Target: UDP-N-acetyl-D-glucosamine 6-dehydrogenase from Lachnospiraceae bacterium (the chain shown may be one domain of it): MNRYEKSLKNAKILIIGVSYKQDIDDYRESPALRVISILQRYNANVEYYDPWVSEYIYMGEKYFSISEINESILRIYDMVMITAAHSNIDYELVQKNAKVIFDTKNVMKYIKNRDNIEVL
Starting binder, a nanobody: EVQLQASGGGLVQAGGSLRLSCAASGSIFLTYSMAWYRQSPGKERELVAKSLLWVTDYADSVKGRFTISNDAAKNTVDLQMNSLKPEDTAVYYCNAQAEDAEFVDEDDLNVWGQGTQVTVSS

This is the structural model for those sequences.
């Protein structure tokens, strides 16, 4: 097992957004689902939150959104990854409470405290 | 079809810096492992740095001096090389390896760019 496979194993990861575009409920062809599948193959513990997509089916398996995000829930995860730039998410709450944030959409560009935010 | 084009090589004095860039055709960053390899004459190609999403790893010989990073806006994977040594002289190659092979054509599973020469003098 190579070194970065070891860092993903048992990591607790929250994916925020699984739709293919912001503020819609269509998840088909979304790269987020492929990313979740890759992380699970490396034995990460992955959950998602999407206010538009309460459930999805991927390769015959059904997945469910966690019901909410809040201070205590966000603090559970080792990493929060944002993969859709939904406008109905409290990104200040995410910044204040997540340990590490990977923002693939640069949706958090106006957040002042950036100590825990990495942008792709 | 995924294609990679490496650039940024050149001649630099020991202690100097270079930034290599690997431009990709196609969407690769979230579902590919990206890597930089190097090869000196008469030696086997060796891993320098690799990344998957936020996770990176480095060869021991370059830790603390080299940084791999992604730029999604430019669709590039860069290698910032600081404190260069003559031993870093090599042809540098970028590599993209698909992590979800079942959704990727066979020609796009393991893609290599052309090399870019880095020469560190003195």
């Amino acid at each position: 097992m190579n070194r970065y496979e070891k860092s993903l194993k048992n990591a607790k990861i929250l994916i925020i957004g699984v739709s293919y575009k912001q503020d819609i409920d269509d998840y088909r062809e979304s790269p987020a689902l492929r990313v979740i599948s890759i992380l699970q193959r490396y034995n990460a513990n992955v959950e998602y939150y999407d206010p538009w997509v309460s459930e999805y089916i991927y390769m015959g398996e059904k997945y469910f959104s966690i019901s909410e995000i809040n201070e205590s829930i966000l603090r559970i995860y080792d990493m929060v990854m944002i993969t859709a730039a939904h406008s109905n998410i409290d990104y200040e709450l995410v910044q204040k409470n997540a340990k590490v944030i990977f923002d693939t959409k640069n949706v958090m560009k106006y957040i002042k405290n950036r100590d825990n935010i990495e942008v792709l | 079809e995924v294609q990679l084009q490496a650039s940024g090589g050149g001649l630099v004095q020991a202690g100097g810096s270079l930034r290599l860039s690997c431009a990709a055709s196609g969407s690769i960053f979230l579902t590919y492992s990206m890597a930089w390899y190097r090869q000196s004459p008469g030696k086997e190609r060796e891993l320098v740095a690799k990344s998957l999403l936020w996770v990176t790893d480095y060869a021991d010989s370059v830790k603390g001096r080299f940084t791999i990073s992604n730029d999604a806006a430019k669709n590039t994977v860069d290698l910032q090389m600081n404190s260069l040594k003559p031993e870093d002289t090599a042809v540098y190659y970028c590599n993209a390896q698909a992590e979800d092979a079942e959704f990727v054509d066979e020609d796009d599973l393991n893609v290599w760019g052309q090399g870019t020469q880095v020469t560190v003098s003195s």

The complexes described here, and the judgements of binding drawn from them, were computed rather than measured, so whether any design truly binds is unknown. Residues are numbered sequentially along each chain.

The first design combined S33D in CDR1 with L53V in CDR2. Together they were predicted to weaken binding sharply relative to the starting design, which remained the baseline. In that baseline, binder Ser33 hydrogen-bonded to the target's Tyr4 and binder Leu53 packed against the target's Leu39. The variant could not be placed reliably on the target, so its new contacts are unknown. One possible reason is that Asp33 brought a negative charge to a spot that had held a small neutral side chain, but the loss cannot be divided between the two substitutions.

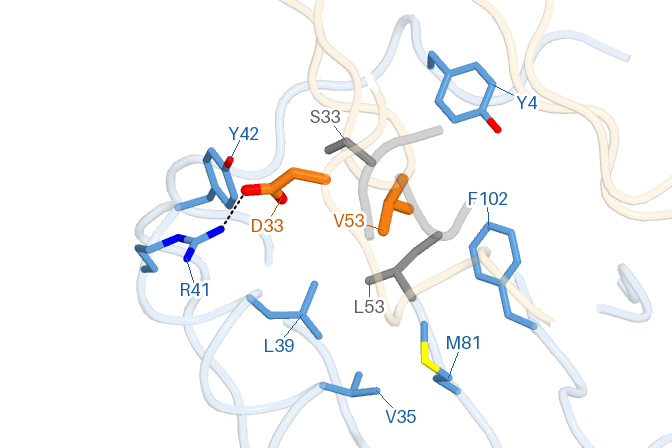
Close-up of S33D and L53V, with the old side chains in gray, the new ones in orange and the target's Tyr4, Val35, Leu39, Arg41, Tyr42, Met81 and Phe102 in blue. These views use one predicted model apiece and draw its polar contacts as dashes; the discussion ignores those that don't recur across predictions.

The next design carried F29L in CDR1 and E99Q in CDR3. Predicted binding was stronger than the baseline's, and both substitutions were carried forward. Position 29 had no steady target contact before or after. Gln99 kept Glu99's hydrogen bond to target Tyr42, its backbone hydrogen bond to target Arg41 and its packing on Ile38, losing only the packing on Tyr42. Elsewhere, binder Ser33 now also packed on Tyr4, and binder Glu102 formed a salt bridge with Arg41. That added charge pairing may have helped, though neither substitution was tested alone.

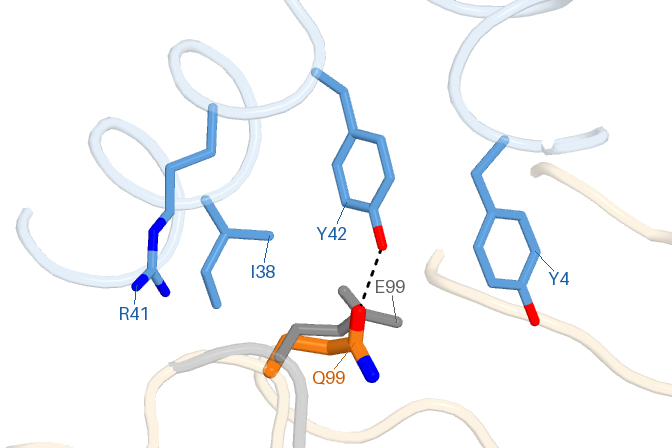
Close-up of E99Q, with the target's Tyr4, Ile38, Arg41 and Tyr42.

T31V in CDR1 was then joined by L52D and D57Y in CDR2. This design was predicted to weaken binding by a wide margin, and the baseline stood. There, binder Thr31 packed on the target's Arg34 and Ile38, Leu52 packed on Tyr4 and Tyr42, and Asp57 paired its negative charge with Arg3. No dependable placement was found for the variant. D57Y removed the charge that had faced Arg3, while L52D put a charge where a greasy side chain had met two tyrosines; either change could plausibly have hurt.

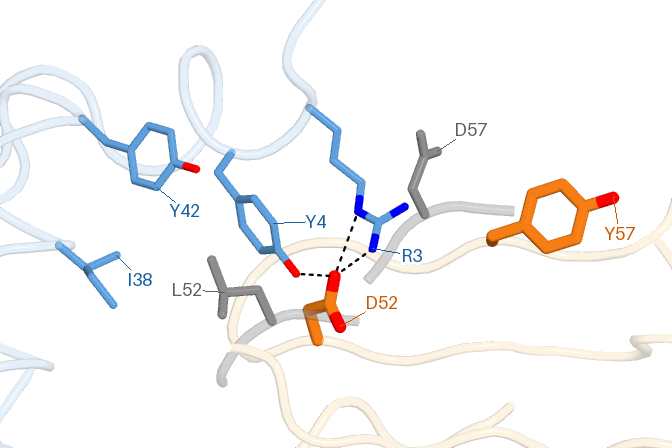
Close-up of L52D and D57Y, with the target's Arg3, Tyr4, Ile38 and Tyr42.

Two serines were replaced in the following design, S33R in CDR1 and S51I in CDR2. Binding was predicted to weaken greatly, so neither was kept. Binder Ser33 had hydrogen-bonded to and packed on target Tyr4, and the backbone of Ser51 had hydrogen-bonded to the same tyrosine. Arg33 and Ile51 made no steady contact at all. Nearby, binder Lys50 lost its packing on Tyr4, Val55 on Ser7 and Asp57 on Arg3. Both new side chains are much larger than serine, which may have pushed this part of the binder away from the target.

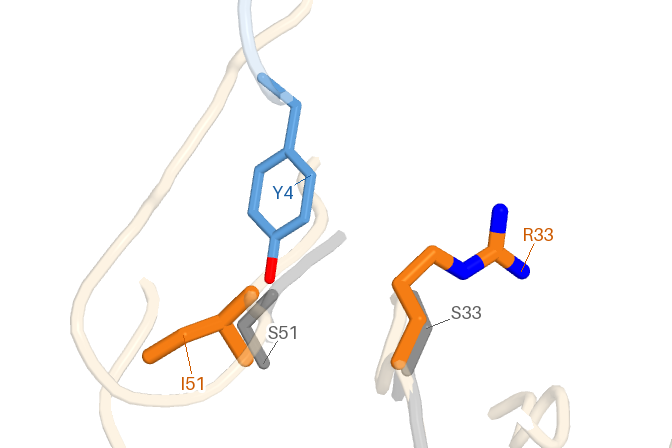
Close-up of S33R and S51I, with the target's Tyr4.

L53W in CDR2 came with D105P and L109I in CDR3. This design was predicted to strengthen binding, and all three substitutions joined the baseline. Leu53 had touched only the target's Leu39; Trp53 packed on Leu8, Val35, Ile38, Leu39, Met81 and Phe102. Positions 105 and 109 had no steady target contact before or after. Binder Leu30 gained packing on Leu120, while Ser33 lost its hydrogen bond to Tyr4 and Trp54 its packing on Leu39. The large aromatic surface of Trp53 on a greasy patch is the likeliest source of the gain, although the other two substitutions were not separated from it.

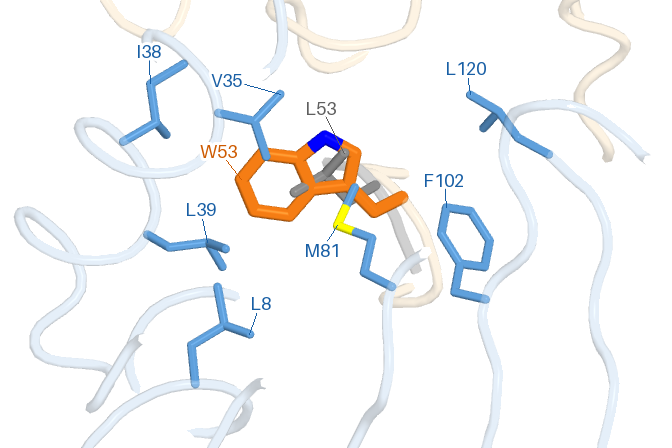
Close-up of L53W, with the target's Leu8, Val35, Ile38, Leu39, Met81, Phe102 and Leu120.

Three positions were returned to their starting residues in the next design: L29F, W53L and Q99E. It was predicted to weaken binding, though less severely than the earlier setbacks, and the baseline was unchanged. Leu53 again packed only on target Leu39, giving up the tryptophan's other five partners. Phe29 lost the packing that Leu29 had made on Leu120, and Glu99 regained packing on Tyr42 while keeping its hydrogen bonds. Binder Leu52 gained a backbone hydrogen bond to Tyr4. The smaller greasy surface at position 53 may explain much of the drop, but the three reversals came together.

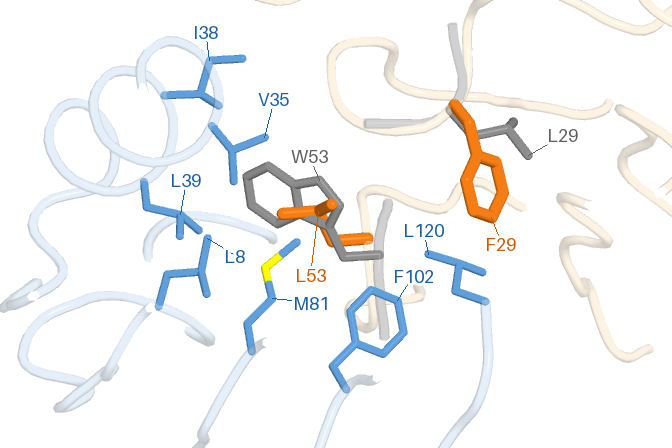
Close-up of L29F and W53L, with the target's Leu8, Val35, Ile38, Leu39, Met81, Phe102 and Leu120.

L52S and D57S in CDR2 were paired with D100L in CDR3. Predicted binding fell far below the baseline's. In the baseline, binder Leu52 packed on target Tyr4 and Tyr42, Asp57 made a salt bridge with Arg3, and Asp100 made one with Arg34 while packing on Ile38. The variant had no trustworthy placement. Two negative charges facing target arginines were removed at once, a plausible cause of the loss, though L52S also took away greasy surface.

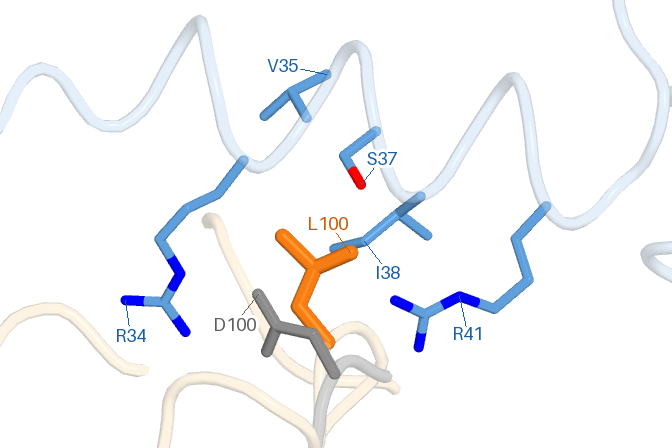
Close-up of D100L, laid onto the earlier design's pose, with the target's Arg34, Val35, Ser37, Ile38 and Arg41.

In the next design W54L, in CDR2, accompanied D100V, in CDR3. The pair was predicted to weaken binding strongly and was dropped. Binder Trp54 had packed on the target's Leu8, Ile13, Met79, Met81 and Phe102, a markedly greasy group, while Asp100 paired with Arg34. The model gave no reliable view of the replacements. Leucine is smaller than tryptophan and valine carries no charge, so both substitutions offered the target less, and their shares cannot be told apart.

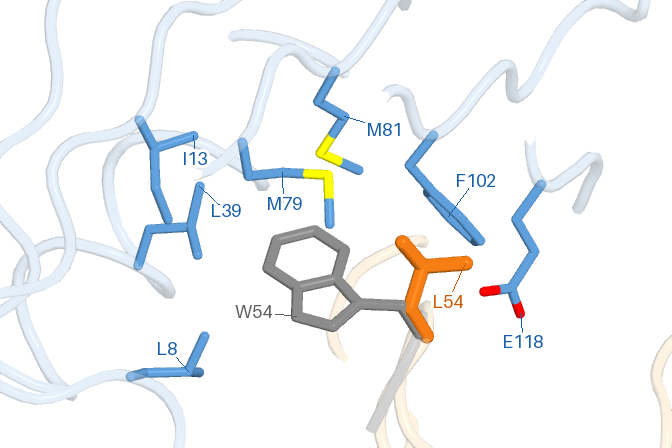
Close-up of W54L, laid onto the earlier design's pose, with the target's Leu8, Ile13, Leu39, Met79, Met81, Phe102 and Glu118.

K50I, L52W and V55T all fell in CDR2. Binding was predicted to be far weaker, and the baseline was retained. All three original residues packed on target Tyr4; Leu52 also reached Tyr42, and Val55 reached Ser7 and Leu8. The placement of the variant was too uncertain to show what replaced those contacts. Tryptophan may simply have been too bulky where leucine had fitted between the chains, but the other two substitutions could have contributed.

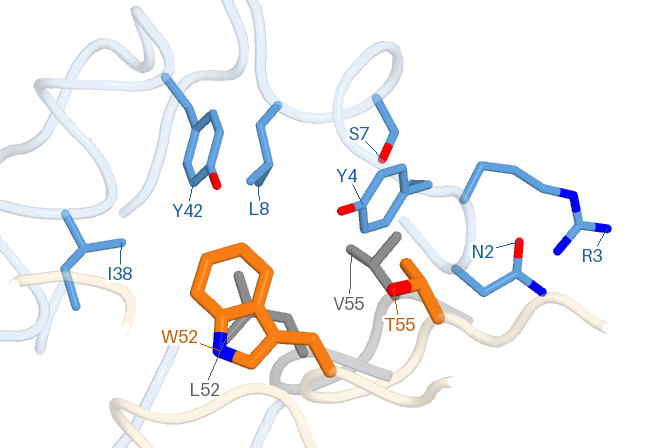
Close-up of L52W and V55T, with the target's Asn2, Arg3, Tyr4, Ser7, Leu8, Ile38 and Tyr42.

W54R and D100Y were tried together, again spanning CDR2 and CDR3. The result was a large predicted weakening. Binder Trp54 had sat against target Leu8, Ile13, Met79, Met81 and Phe102, and Asp100 against Arg34 and Ile38. No confident arrangement emerged for the variant. Arginine would bring a positive charge to the greasy group around position 54, and tyrosine would lack the charge that had paired with Arg34; both are reasonable explanations, and neither was isolated.

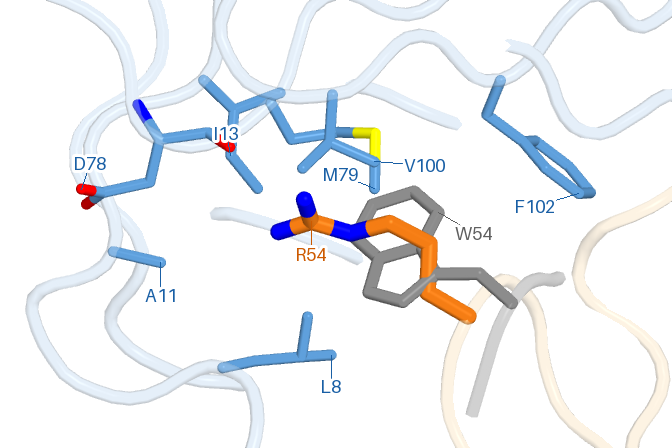
Close-up of W54R, laid onto the earlier design's pose, with the target's Leu8, Ala11, Ile13, Asp78, Met79, Val100 and Phe102.

L30Y in CDR1 was combined with V104P in CDR3. This design, too, was predicted to bind much more weakly than the baseline. Tyr30 kept Leu30's packing on the target's Pro31, Val35 and Thr104 but lost Leu120. Val104 had made only slight contact with Arg34, and Pro104 made none that lasted. Binder Trp53 exchanged Phe102 for Leu120, and Trp54 gained Leu39. These modest shifts do not account for so large a drop.

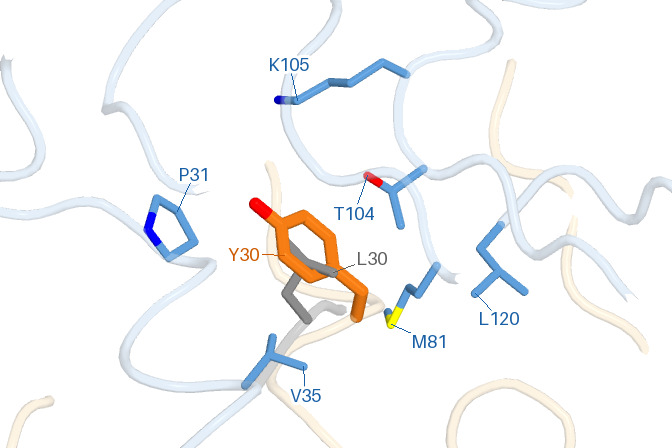
Close-up of L30Y, with the target's Pro31, Val35, Met81, Thr104, Lys105 and Leu120.

Three greasy side chains were trimmed in one design, by L29A and L30V in CDR1 and W53F in CDR2. Binding was predicted to weaken severely. Ala29 no longer packed on target Leu120; Val30 kept Leu120 but lost Pro31, Val35 and Thr104; Phe53 kept Val35, Ile38, Leu39 and Met81 but lost Leu8 and Phe102. The combined loss of greasy surface fits the outcome, without showing which position mattered most.

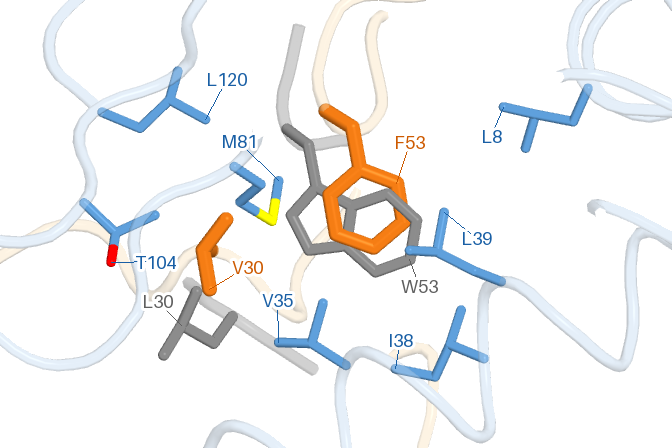
Close-up of L30V and W53F, with the target's Leu8, Val35, Ile38, Leu39, Met81, Thr104 and Leu120.

L52M in CDR2 and E102Y in CDR3 came next. Together they were predicted to weaken binding greatly. Met52 still packed on target Tyr4, exchanged Tyr42 for Ile38 and gained a backbone hydrogen bond to Tyr4. Tyr102 lost Glu102's salt bridge with Arg41 but packed on Tyr58 and Met59, with a backbone hydrogen bond to Arg34. Losing the charge opposite Arg41 may have cost more than the new contacts returned, although L52M was present too.

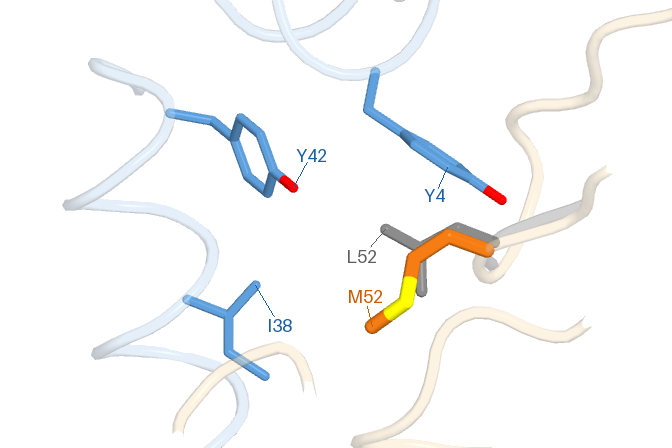
Close-up of L52M, with the target's Tyr4, Ile38 and Tyr42.

T31W in CDR1 was joined by T56D and D57Q in CDR2. Predicted binding dropped heavily, and the baseline held. Binder Thr31 had packed on target Arg34 and Ile38, Thr56 had lightly grazed Arg3, and Asp57 had formed a salt bridge with Arg3. The variant's placement was unreliable. Tryptophan is far larger than threonine and may not have fitted at position 31, but the loss of Asp57's charge is an equally open explanation.

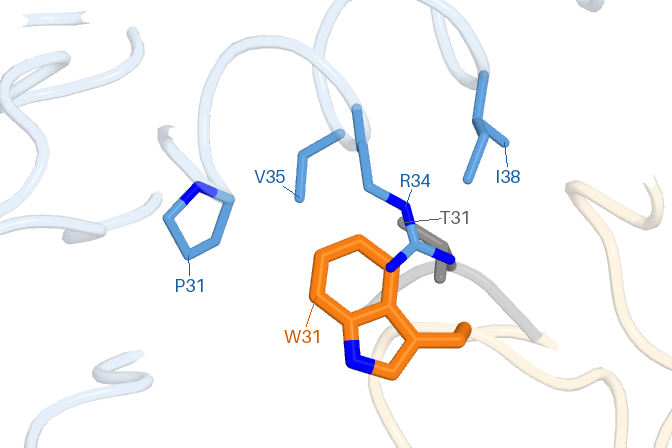
Close-up of T31W, with the target's Pro31, Arg34, Val35 and Ile38.

W54F in CDR2 was made alone. It was predicted to weaken binding sharply, a result that belongs to this one substitution. Phe54 kept the packing on target Leu8, Met79 and Phe102 but lost Ile13 and Met81, while binder Ala72 gained contact with Val119. Phenylalanine is aromatic and greasy like tryptophan but smaller, so the site probably needed the larger side chain's reach.

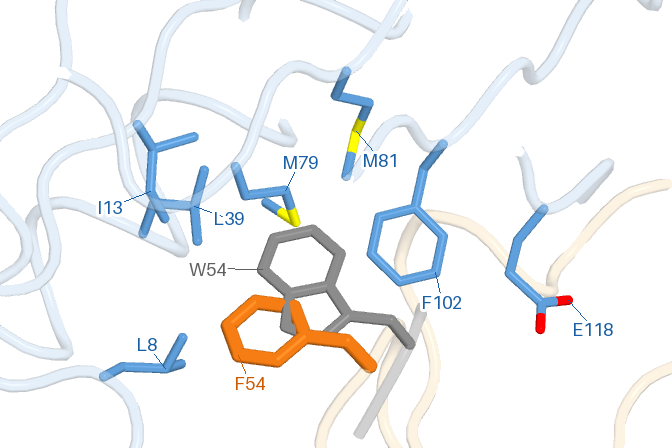
Close-up of W54F, with the target's Leu8, Ile13, Leu39, Met79, Met81, Phe102 and Glu118.

V55L, also in CDR2, was another lone substitution. It was predicted to strengthen binding and became part of the baseline. Leu55 kept Val55's packing on target Tyr4 and Leu8 and gave up Ser7. Binder Ser33 regained its hydrogen bond to Tyr4, while Leu52 lost its packing on Tyr42. Leucine's slightly larger greasy side chain seems to have suited this spot, perhaps helped by the restored hydrogen bond.

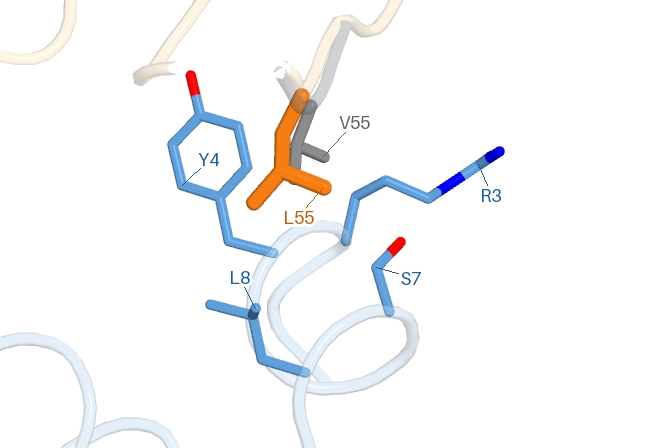
Close-up of V55L, with the target's Arg3, Tyr4, Ser7 and Leu8.

L30N in CDR1, L52A in CDR2 and E102Y in CDR3 were then introduced together. A large predicted loss of binding followed. Binder Leu30 had packed on target Pro31, Val35, Thr104 and Leu120, Leu52 on Tyr4, and Glu102 had paired with Arg41. No steady placement was obtained. Each substitution gave up either greasy surface or a useful charge, so the fall is unsurprising but cannot be assigned to one of them.

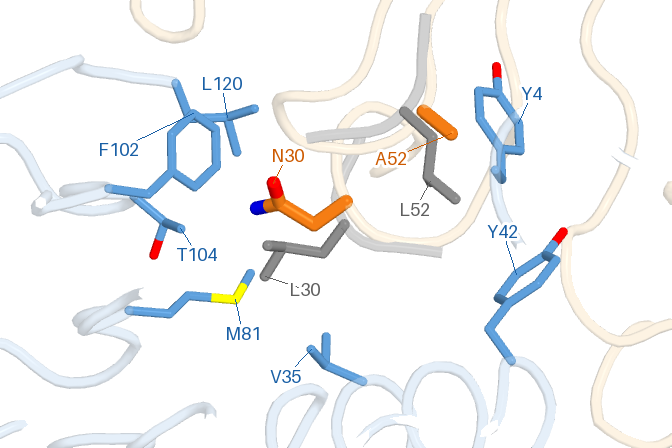
Close-up of L30N and L52A, laid onto the earlier design's pose, with the target's Tyr4, Val35, Tyr42, Met81, Phe102, Thr104 and Leu120.

T31S in CDR1 was made on its own. It was predicted to weaken binding greatly, and the baseline was kept. Ser31 formed a hydrogen bond to target Arg34 but lost Thr31's packing on Arg34 and Ile38. Binder Leu29 and Ala72 also lost contacts with Leu120, and Leu30 lost Pro31. Serine lacks threonine's methyl group, and that small loss of greasy surface may have loosened the surrounding contacts.

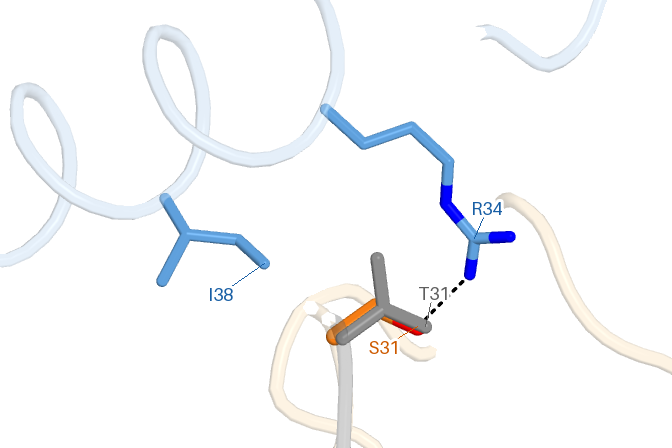
Close-up of T31S, with the target's Arg34 and Ile38.

The best design overall was the one completed by V55L, which also carried F29L, L53W, E99Q, D105P and L109I. It was predicted to bind far more strongly than the starting nanobody: EVQLQASGGGLVQAGGSLRLSCAASGSILLTYSMAWYRQSPGKERELVAKSLWWLTDYADSVKGRFTISNDAAKNTVDLQMNSLKPEDTAVYYCNAQAQDAEFVPEDDINVWGQGTQVTVSS

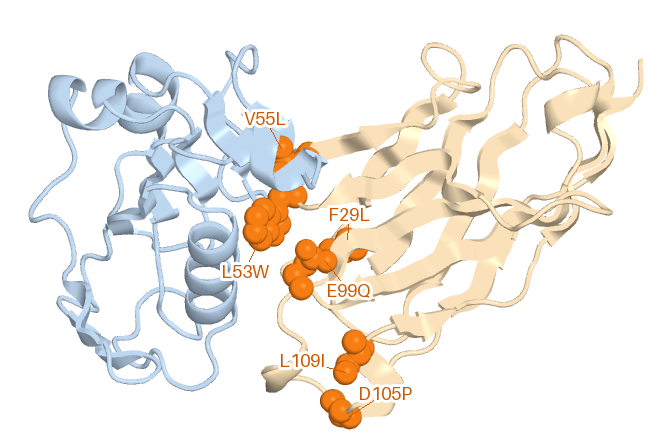
The whole final complex, with the target in pale blue, the binder in pale orange and the side chains that differ from the start as orange spheres.

Taken together, the predictions favor a binder that covers the target's greasy patch with large side chains and meets its arginines with negative charge. The clearest evidence is at position 54, where tryptophan was needed and phenylalanine alone was costly; at position 31, where threonine outdid serine; and at position 55, where leucine outdid valine. Tryptophan at 53 and leucine at 30 and 52 also appear favored, but their replacements were always tested in company. The same doubt applies to Asp57, Asp100 and Glu102, which face target Arg3, Arg34 and Arg41: every design that removed one of these charges was predicted to do much worse. Close to target Tyr4, a small serine at 33 looks safer than aspartate or arginine. Glutamine at 99 appeared only in good company, and the contacts do not show why it might be better than glutamate. What to avoid, on this evidence, is trimming the greasy side chains, placing charge among them, or neutralizing the acids that face arginines.